Q: What is the target, and where does the nanobody sit on it?

Target sequence: MIPTDLYRYSPEQRQALADDPTTSPALLRQLAGDSLTWIKVSVASNPSTPEDVLCDLAHTGDTLLRLMIAENPSTPSDLLDELSLTDDPDILFALLTHPHTSDSLARSLGKRLHHIEQARG

Starting nanobody: QVQLQESGGGLVQPGGSLRLSCAASGSGIRIYIWGWYRQPPGKQREWVATIEENGRIHYADSVKGRFAISRDNAKNTVYLQMNDLKPEDTAVYYCNALAPRRQSWGQGTQVTVSS

In silico complex, binder last:
Amino acid sequence: MIPTDLYRYSPEQRQALADDPTTSPALLRQLAGDSLTWIKVSVASNPSTPEDVLCDLAHTGDTLLRLMIAENPSTPSDLLDELSLTDDPDILFALLTHPHTSDSLARSLGKRLHHIEQARG
Amino acid sequence: QVQLQESGGGLVQPGGSLRLSCAASGSGIRIYIWGWYRQPPGKQREWVATIEENGRIHYADSVKGRFAISRDNAKNTVYLQMNDLKPEDTAVYYCNALAPRRQSWGQGTQVTVSS
Repeated sequence: MIPTDLYRYSPEQRQALADDPTTSPALLRQLAGDSLTWIKVSVASNPSTPEDVLCDLAHTGDTLLRLMIAENPSTPSDLLDELSLTDDPDILFALLTHPHTSDSLARSLGKRLHHIEQARG
Repeated sequence: QVQLQESGGGLVQPGGSLRLSCAASGSGIRIYIWGWYRQPPGKQREWVATIEENGRIHYADSVKGRFAISRDNAKNTVYLQMNDLKPEDTAVYYCNALAPRRQSWGQGTQVTVSS
């Protein structure tokens, strides 16, 4: 399969492709390598993004990308477990409300968030 | 919800400078990406610059070296210093903020560079 020549598209056009849930998995994989963070944010938020691409984006360590993945309804439970290894309250809150979060993780997250909120005042 | 208000637009001669500001209001504000966009007359909105929570900055090629994005986290405000302005910089300028769960857009501020 020949890669799409993405450098011919404007940043706006690349974001539109990344936002579109009908964009092919192969093209979403290409867009996940974009130099512009907000295009990667669109890929991380796309319900059609392949699980391996979500994992790759999460492993960059970027807090915003990890948050978007924690909010993506298609994210598998194993990746949600991995994302829970943080004290970031936005990520933990997203995980708490995620449909694929296990009951045991959800109970743990509730206690952890309550503690974090008390420490902040 | 984050509400955004731009200011600092106006009329300037070519070669001149303007500084745009955008203030966010709302409770519990955390902004992951601030962005500046512009819509030239008769054209689609285009990206100008972004600054991320971690301090990473990106510029569109057309403005590199002339525009500088910055922010003041204590004031929840982003700035765009625009130098060496050209007629093609004429546009309505919008700020954008990516916060948890939603992007927010301002109403826009007009910048006109008259030849």

A: The target is a leucine rich repeat protein. Its largely helical site has a hydrophobic patch around L36, W38, L64, L67 and M68, along with polar S35 and T37 and acidic D62, E71, D88 and D90. All structures and binding outcomes here come from a model that predicts and scores the interface, not from experiments. Mutations are always in the nanobody, and each mutant is compared with the baseline, the best design so far.

Q: What does T50V+E52T do?

A: In CDR2, T50 rests on target W38, while E52 hydrogen-bonds to target T37 near the like-charged target D62. The mutant is a far poorer predicted binder, with no reliable placement. Any relief of charge repulsion apparently fails to make up for what is lost.

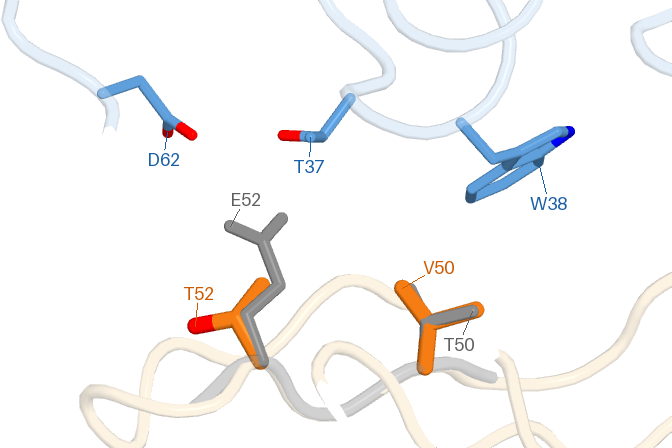
T50V+E52T overlaid on the baseline pose, with old side chains gray, new ones orange and target T37, W38 and D62 blue. Here and below, any dashes link polar atoms that lie close in one sampled model; a bond that most other predictions lack is treated as absent in the text.

Q: How about Y32I+R101F?

A: Y32 in CDR1 lies against target L64 and L67 and hydrogen-bonds to target D90; R101 in CDR3 grazes target E71 and F93. The pair is predicted to be very damaging. No dependable pose emerges, though isoleucine may cover the leucines less well than a ring.

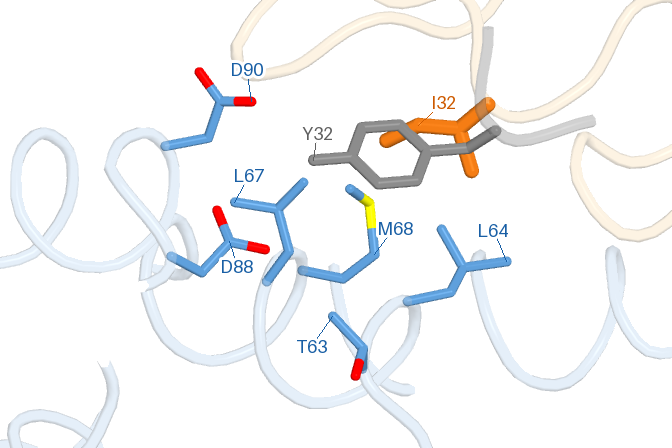
Y32I beside target L64, L67 and D90.

Q: And Y32R+R101W, at the same positions?

A: Again the ring on the target's leucines is replaced, along with the lightly engaged arginine. This mutant is much less likely to bind, by the model. Its placement is uncertain, but a charge at 32 may suit the leucines poorly, even with acids nearby.

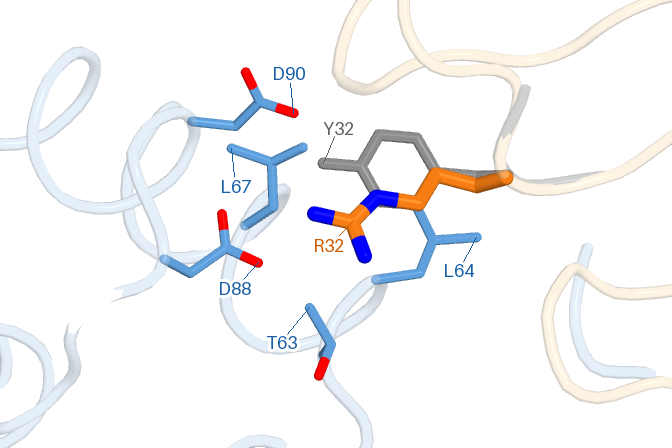
Y32R overlaid on the baseline pose, near target L64, L67 and D90.

Q: What happens with R30Y+R101H?

A: R30 in CDR1 forms salt bridges with target D88 and D90, while R101 only brushes the target. The result is far inferior by the score. The model settles on no pose; removing two positive charges beside an acidic surface is a plausible cause.

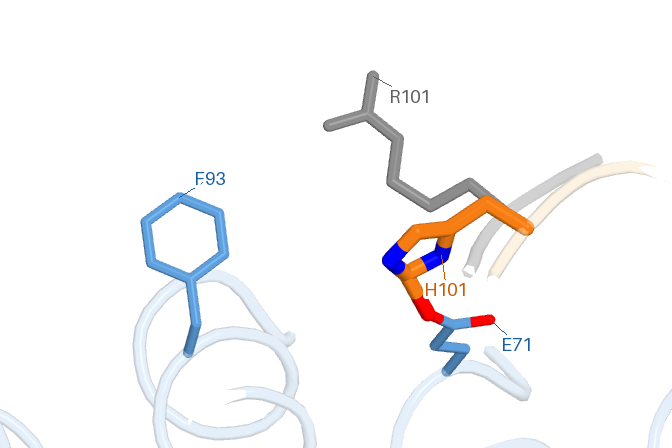
R101H near target E71 and F93.

Q: What about R30A+T50D?

A: This replaces the arginine bridging the target's aspartates and the threonine on target W38. It is predicted to diminish binding sharply. There is no trustworthy pose, but alanine cannot form salt bridges, and aspartate may be costly to bury against tryptophan.

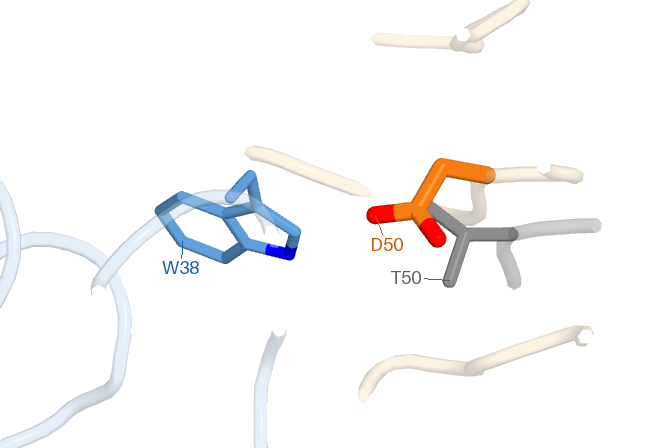
T50D next to target W38.

Q: How does Y32M+I33E fare?

A: Y32 covers target L64 and L67, and its neighbor I33 touches target W38 and L64. The mutant is a much poorer predicted binder and cannot be placed with confidence. Losing the ring and bringing a charge to the hydrophobic patch could each contribute.

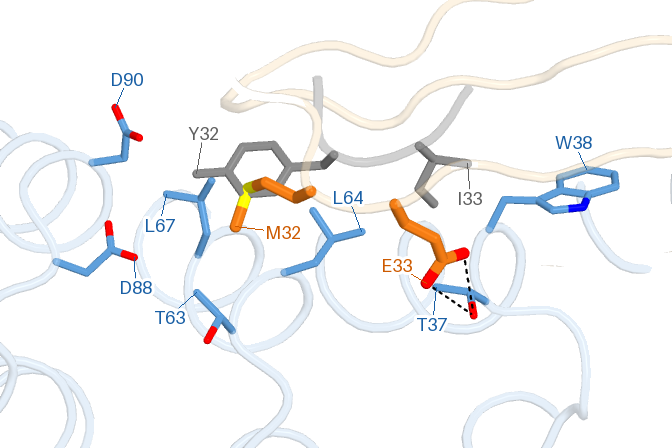
Y32M+I33E among target W38, L64, L67 and D90.

Q: And I33L+P100A?

A: I33 sits against target W38 and L64, and P100 in CDR3 against target D90. This mutant is superior by the score and becomes the baseline. Both new residues keep those partners, while Y32 now also packs against target D90 and the R101 backbone hydrogen-bonds to target E71. The loops may settle more comfortably, though neither mutation can be credited alone.

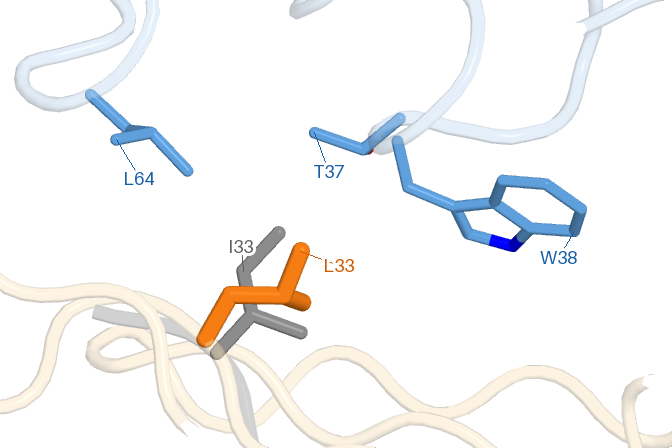
I33L with target T37, W38 and L64.

Q: What comes of H58D+A99L?

A: H58 in CDR2 touches target L36 and hydrogen-bonds to the backbone of target S35; A99 in CDR3 has no consistent contact. The pair is predicted to be advantageous and is carried forward. D58 stays on target L36, L99 also lacks a steady partner, and the nanobody's R56 trades its hydrogen bond with target T37 for one with the target S35 backbone. These contacts do not clearly explain the gain.

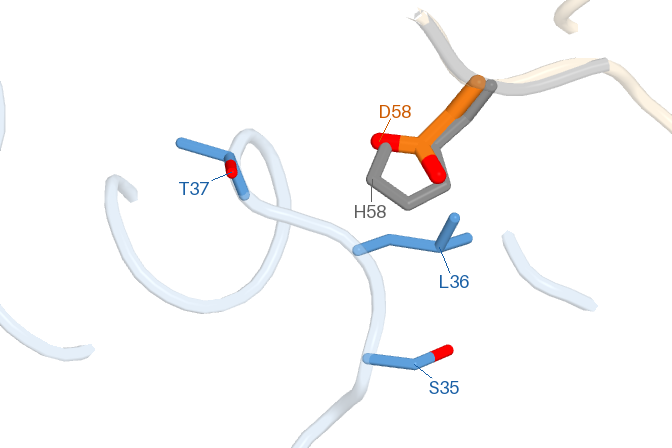
H58D beside target S35, L36 and T37.

Q: What does the model make of R30K+Y32F?

A: R30 pairs with target D88 and D90, and Y32 lies on target L64, L67 and D90, hydrogen-bonding to the last. Binding is much less likely, by the model, and no pose is convincing. Lysine may not span both acids as arginine does, or the lost hydroxyl may matter; this mutant cannot separate the two.

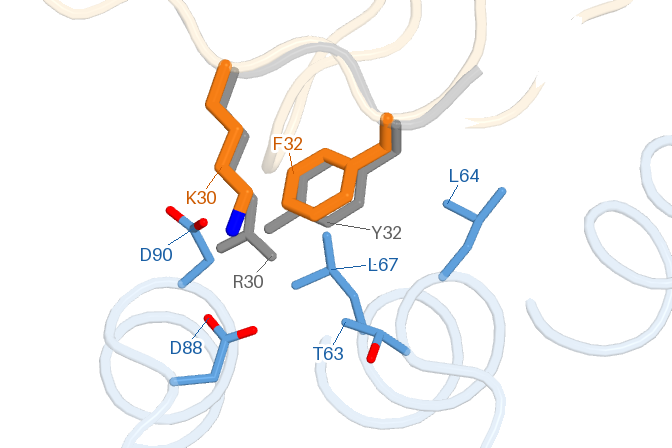
R30K+Y32F with target L64, L67, D88 and D90.

Q: How about A100G+R101L?

A: A100 touches target D90. R101 lies against target E71, bonds to it through its own backbone, and hydrogen-bonds to target T97. The mutant is inferior by the score. G100 only skims target L67 and M68, while L101 meets target M68 and E71 without either hydrogen bond. The new hydrophobic contact seems not to repay those losses.

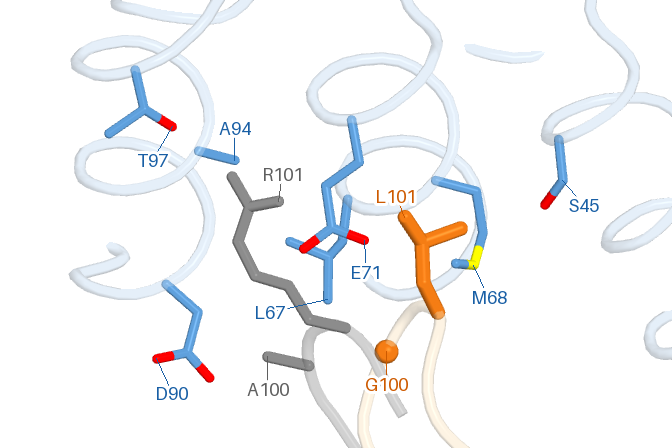
A100G+R101L near target L67, M68, E71, D90 and T97.

Q: And R56D+L98P?

A: R56 in CDR2 bonds to the backbone of target S35, and L98 in CDR3 rests on target L64. The pair is predicted to be severely damaging. Neither new residue holds a contact, and R101 lets go of target E71 and T97. Proline may distort CDR3, and aspartate may be repelled by target D62.

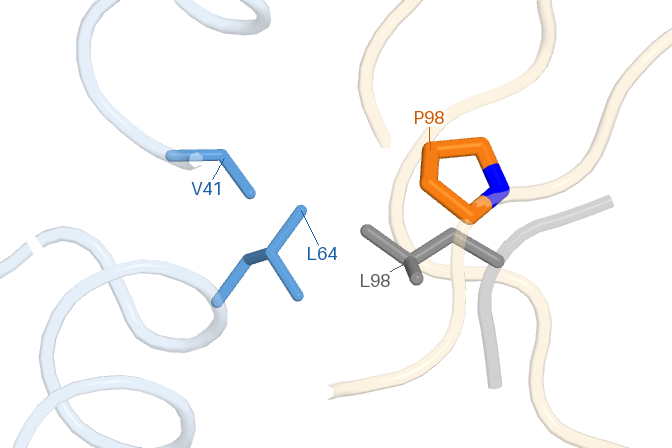
L98P with target V41 and L64.

Q: What about Y32H+L33I?

A: Y32 spans target L64, L67 and D90; L33, here returned to isoleucine, touches target W38 and L64. This is a far poorer predicted binder. I33 keeps both partners, but H32 retains only the leucines, and R101 loses its hydrogen bonds. The smaller, more polar ring may fit less well, although the reversion could contribute too.

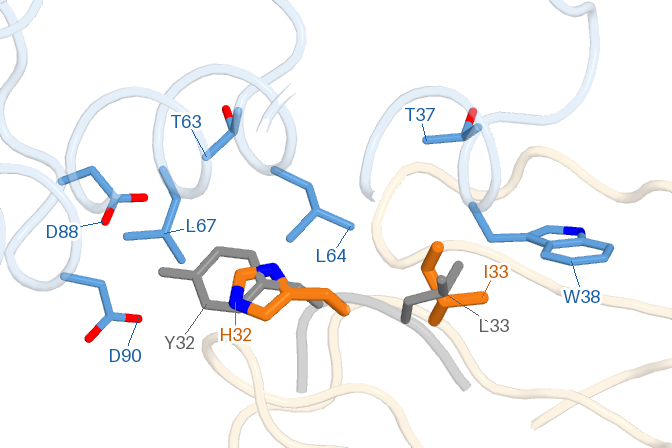
Y32H+L33I among target W38, L64, L67 and D90.

Q: How does N54K+R56Y compare?

A: N54 in CDR2 just reaches target D62, and R56 bonds to the target S35 backbone. The mutations are predicted to diminish binding. K54 finds no stable partner despite the nearby acid, Y56 merely brushes target S35 and T37, and R101 loses its bond to target T97. The missing hydrogen bonds are a likely reason.

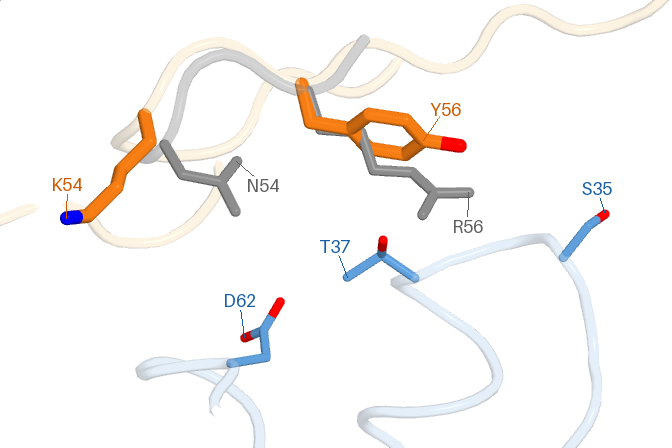
N54K+R56Y near target S35, T37 and D62.

Q: What happens with Y32F+R56K?

A: Y32 covers the target's leucines and hydrogen-bonds to target D90, while R56 holds the target S35 backbone. The mutant is a better predicted binder and takes over as the baseline. F32 keeps the packing without the hydrogen bond, and K56 bonds to both target S35 and T37. L33 gains contact with target T37, framework Y37 with target W38, and E52 with target L64, which L98 leaves.

A closer fit around target T37 and W38 may explain the gain. The hydroxyl at 32 looks dispensable here, which casts suspicion on R30K in the earlier R30K+Y32F.

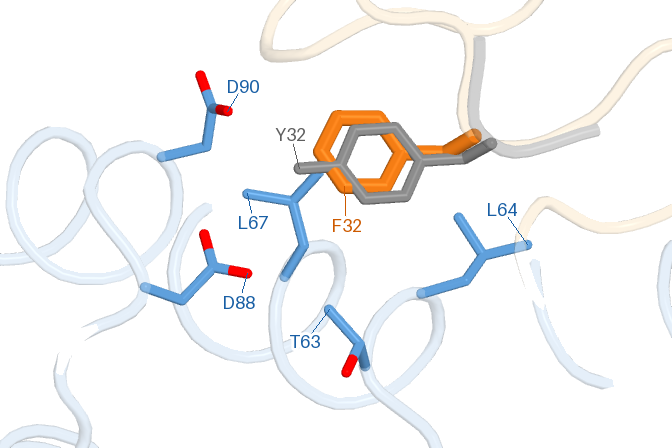
Y32F beside target L64, L67 and D90.

Q: And N54D+D58G?

A: N54 lightly touches target D62. D58 rests on target L36 and, in this baseline, hydrogen-bonds to the backbone and side chain of target T37. By the score, the mutant is far inferior. Neither replacement makes a lasting contact, and the packing just gained by L33, Y37 and E52 disappears as L98 returns to target L64. D58 may anchor that arrangement, though an acid near target D62 could also hurt.

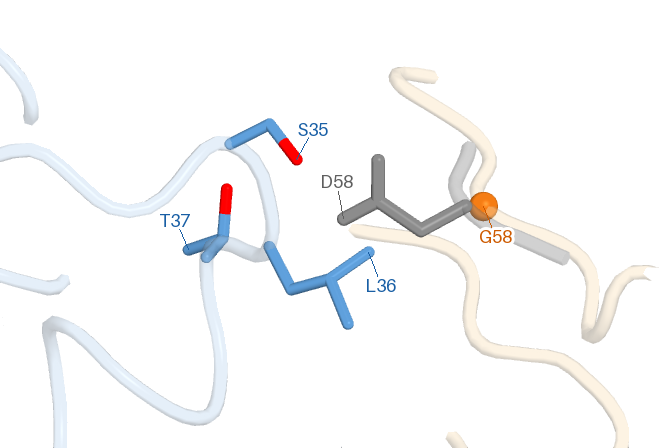
D58G with target S35, L36 and T37.

Q: What does D58E+A100N do?

A: D58 grips target L36 and T37, and A100 now sits on target L67. The pair is predicted to diminish binding greatly. E58 still touches target L36 but forms neither hydrogen bond, N100 makes only glancing contacts, and L33, Y37 and E52 lose the same packing again. Glutamate may be too long despite its matching charge, and asparagine may suit the leucine poorly.

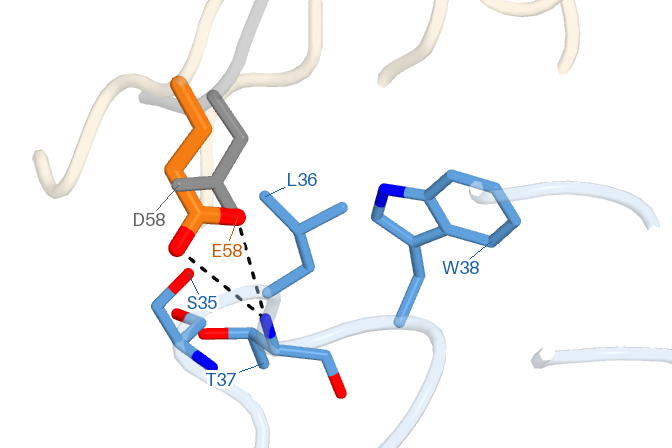
D58E beside target S35, L36, T37 and W38.

Q: How about F32Q+R101H?

A: F32 lies on target L64, L67 and D90, and R101 engages target E71 and T97. The mutant is far less likely to bind, by the model. Q32 touches the leucines and hydrogen-bonds to target D90, while H101 bonds to target E71 but misses target T97. Some contacts with target T37 and W38 also go. A hydrogen bond at 32 may be no substitute for a ring.

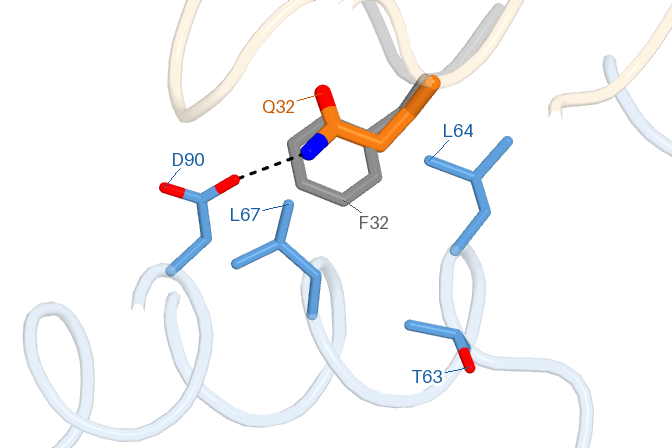
F32Q near target L64, L67 and D90.

Q: What comes of R30H+E52W?

A: R30 bridges target D88 and D90; E52 hydrogen-bonds to target T37 and touches target L64. The change is predicted to be highly damaging, leaving the pose unresolved. Histidine, shorter and mostly neutral, probably cannot replace the salt bridges, and tryptophan may crowd its neighbors.

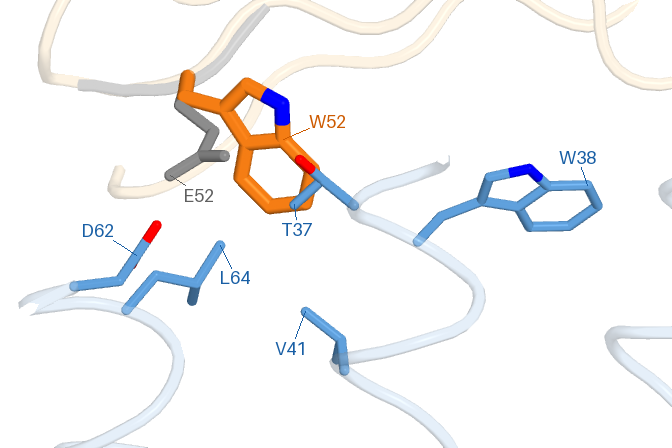
E52W overlaid on the baseline pose, among target T37, W38, D62 and L64.

Q: And L33V+E52L?

A: L33 contacts target T37, W38 and L64, while E52 bonds to target T37 close to target D62. This is a much poorer predicted binder. V33 reaches only target L64, and L52 packs without a hydrogen bond. Y37 leaves target W38, and D58 loses its bonds to target T37. Shorter reach and a broken polar network probably outweigh any easing of repulsion.

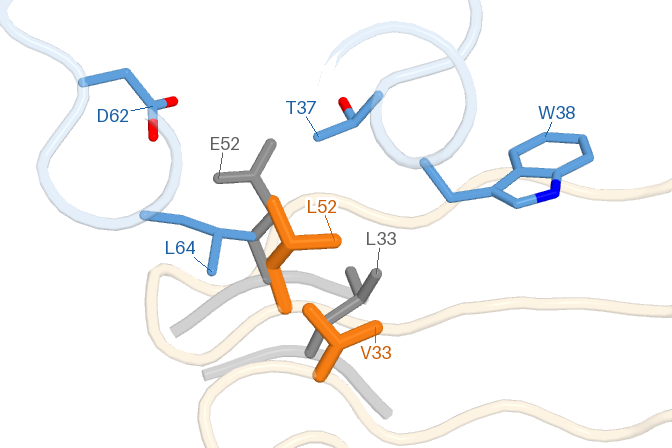
L33V+E52L with target T37, W38, D62 and L64.

Q: Which design is best overall?

A: The one carrying Y32F+I33L+R56K+H58D+A99L+P100A. It is far superior to the start by the score, and its interface is confidently predicted.

Final sequence: QVQLQESGGGLVQPGGSLRLSCAASGSGIRIFLWGWYRQPPGKQREWVATIEENGKIDYADSVKGRFAISRDNAKNTVYLQMNDLKPEDTAVYYCNALLARRQSWGQGTQVTVSS

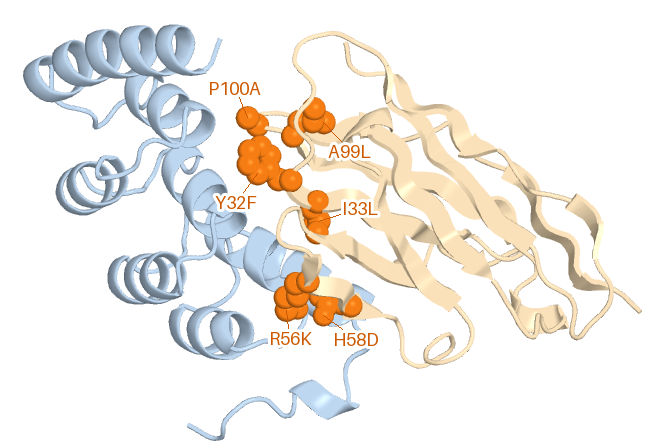
The final complex, with the target pale blue, the nanobody pale orange and side chains that differ from the start as orange spheres.

Q: What does this target want from a binder?

A: The mutations come in pairs, so preferences at single positions are inferences. On the hydrophobic patch, the predictions favor phenylalanine or tyrosine at 32 over target L64 and L67, leucine at 33 against target W38 and L64, and a small alanine at 100. Framework Y37 and W47, neither of them varied, add aromatic packing on target W38, and L98 meets target M68.

Around that patch, they favor polar groups with a particular reach: arginine at 30 for target D88 and D90, arginine at 101 for target E71 and T97, and E52, K56 and D58 all hydrogen-bonding to target T37.

They disfavor mutants that put charge on the hydrophobic patch, give up the six-membered ring at 32, replace R30 or E52, lengthen or remove the D58 side chain, or put proline at 98. Even where charge is conserved, the modelled fit appears to depend on side-chain length and shape.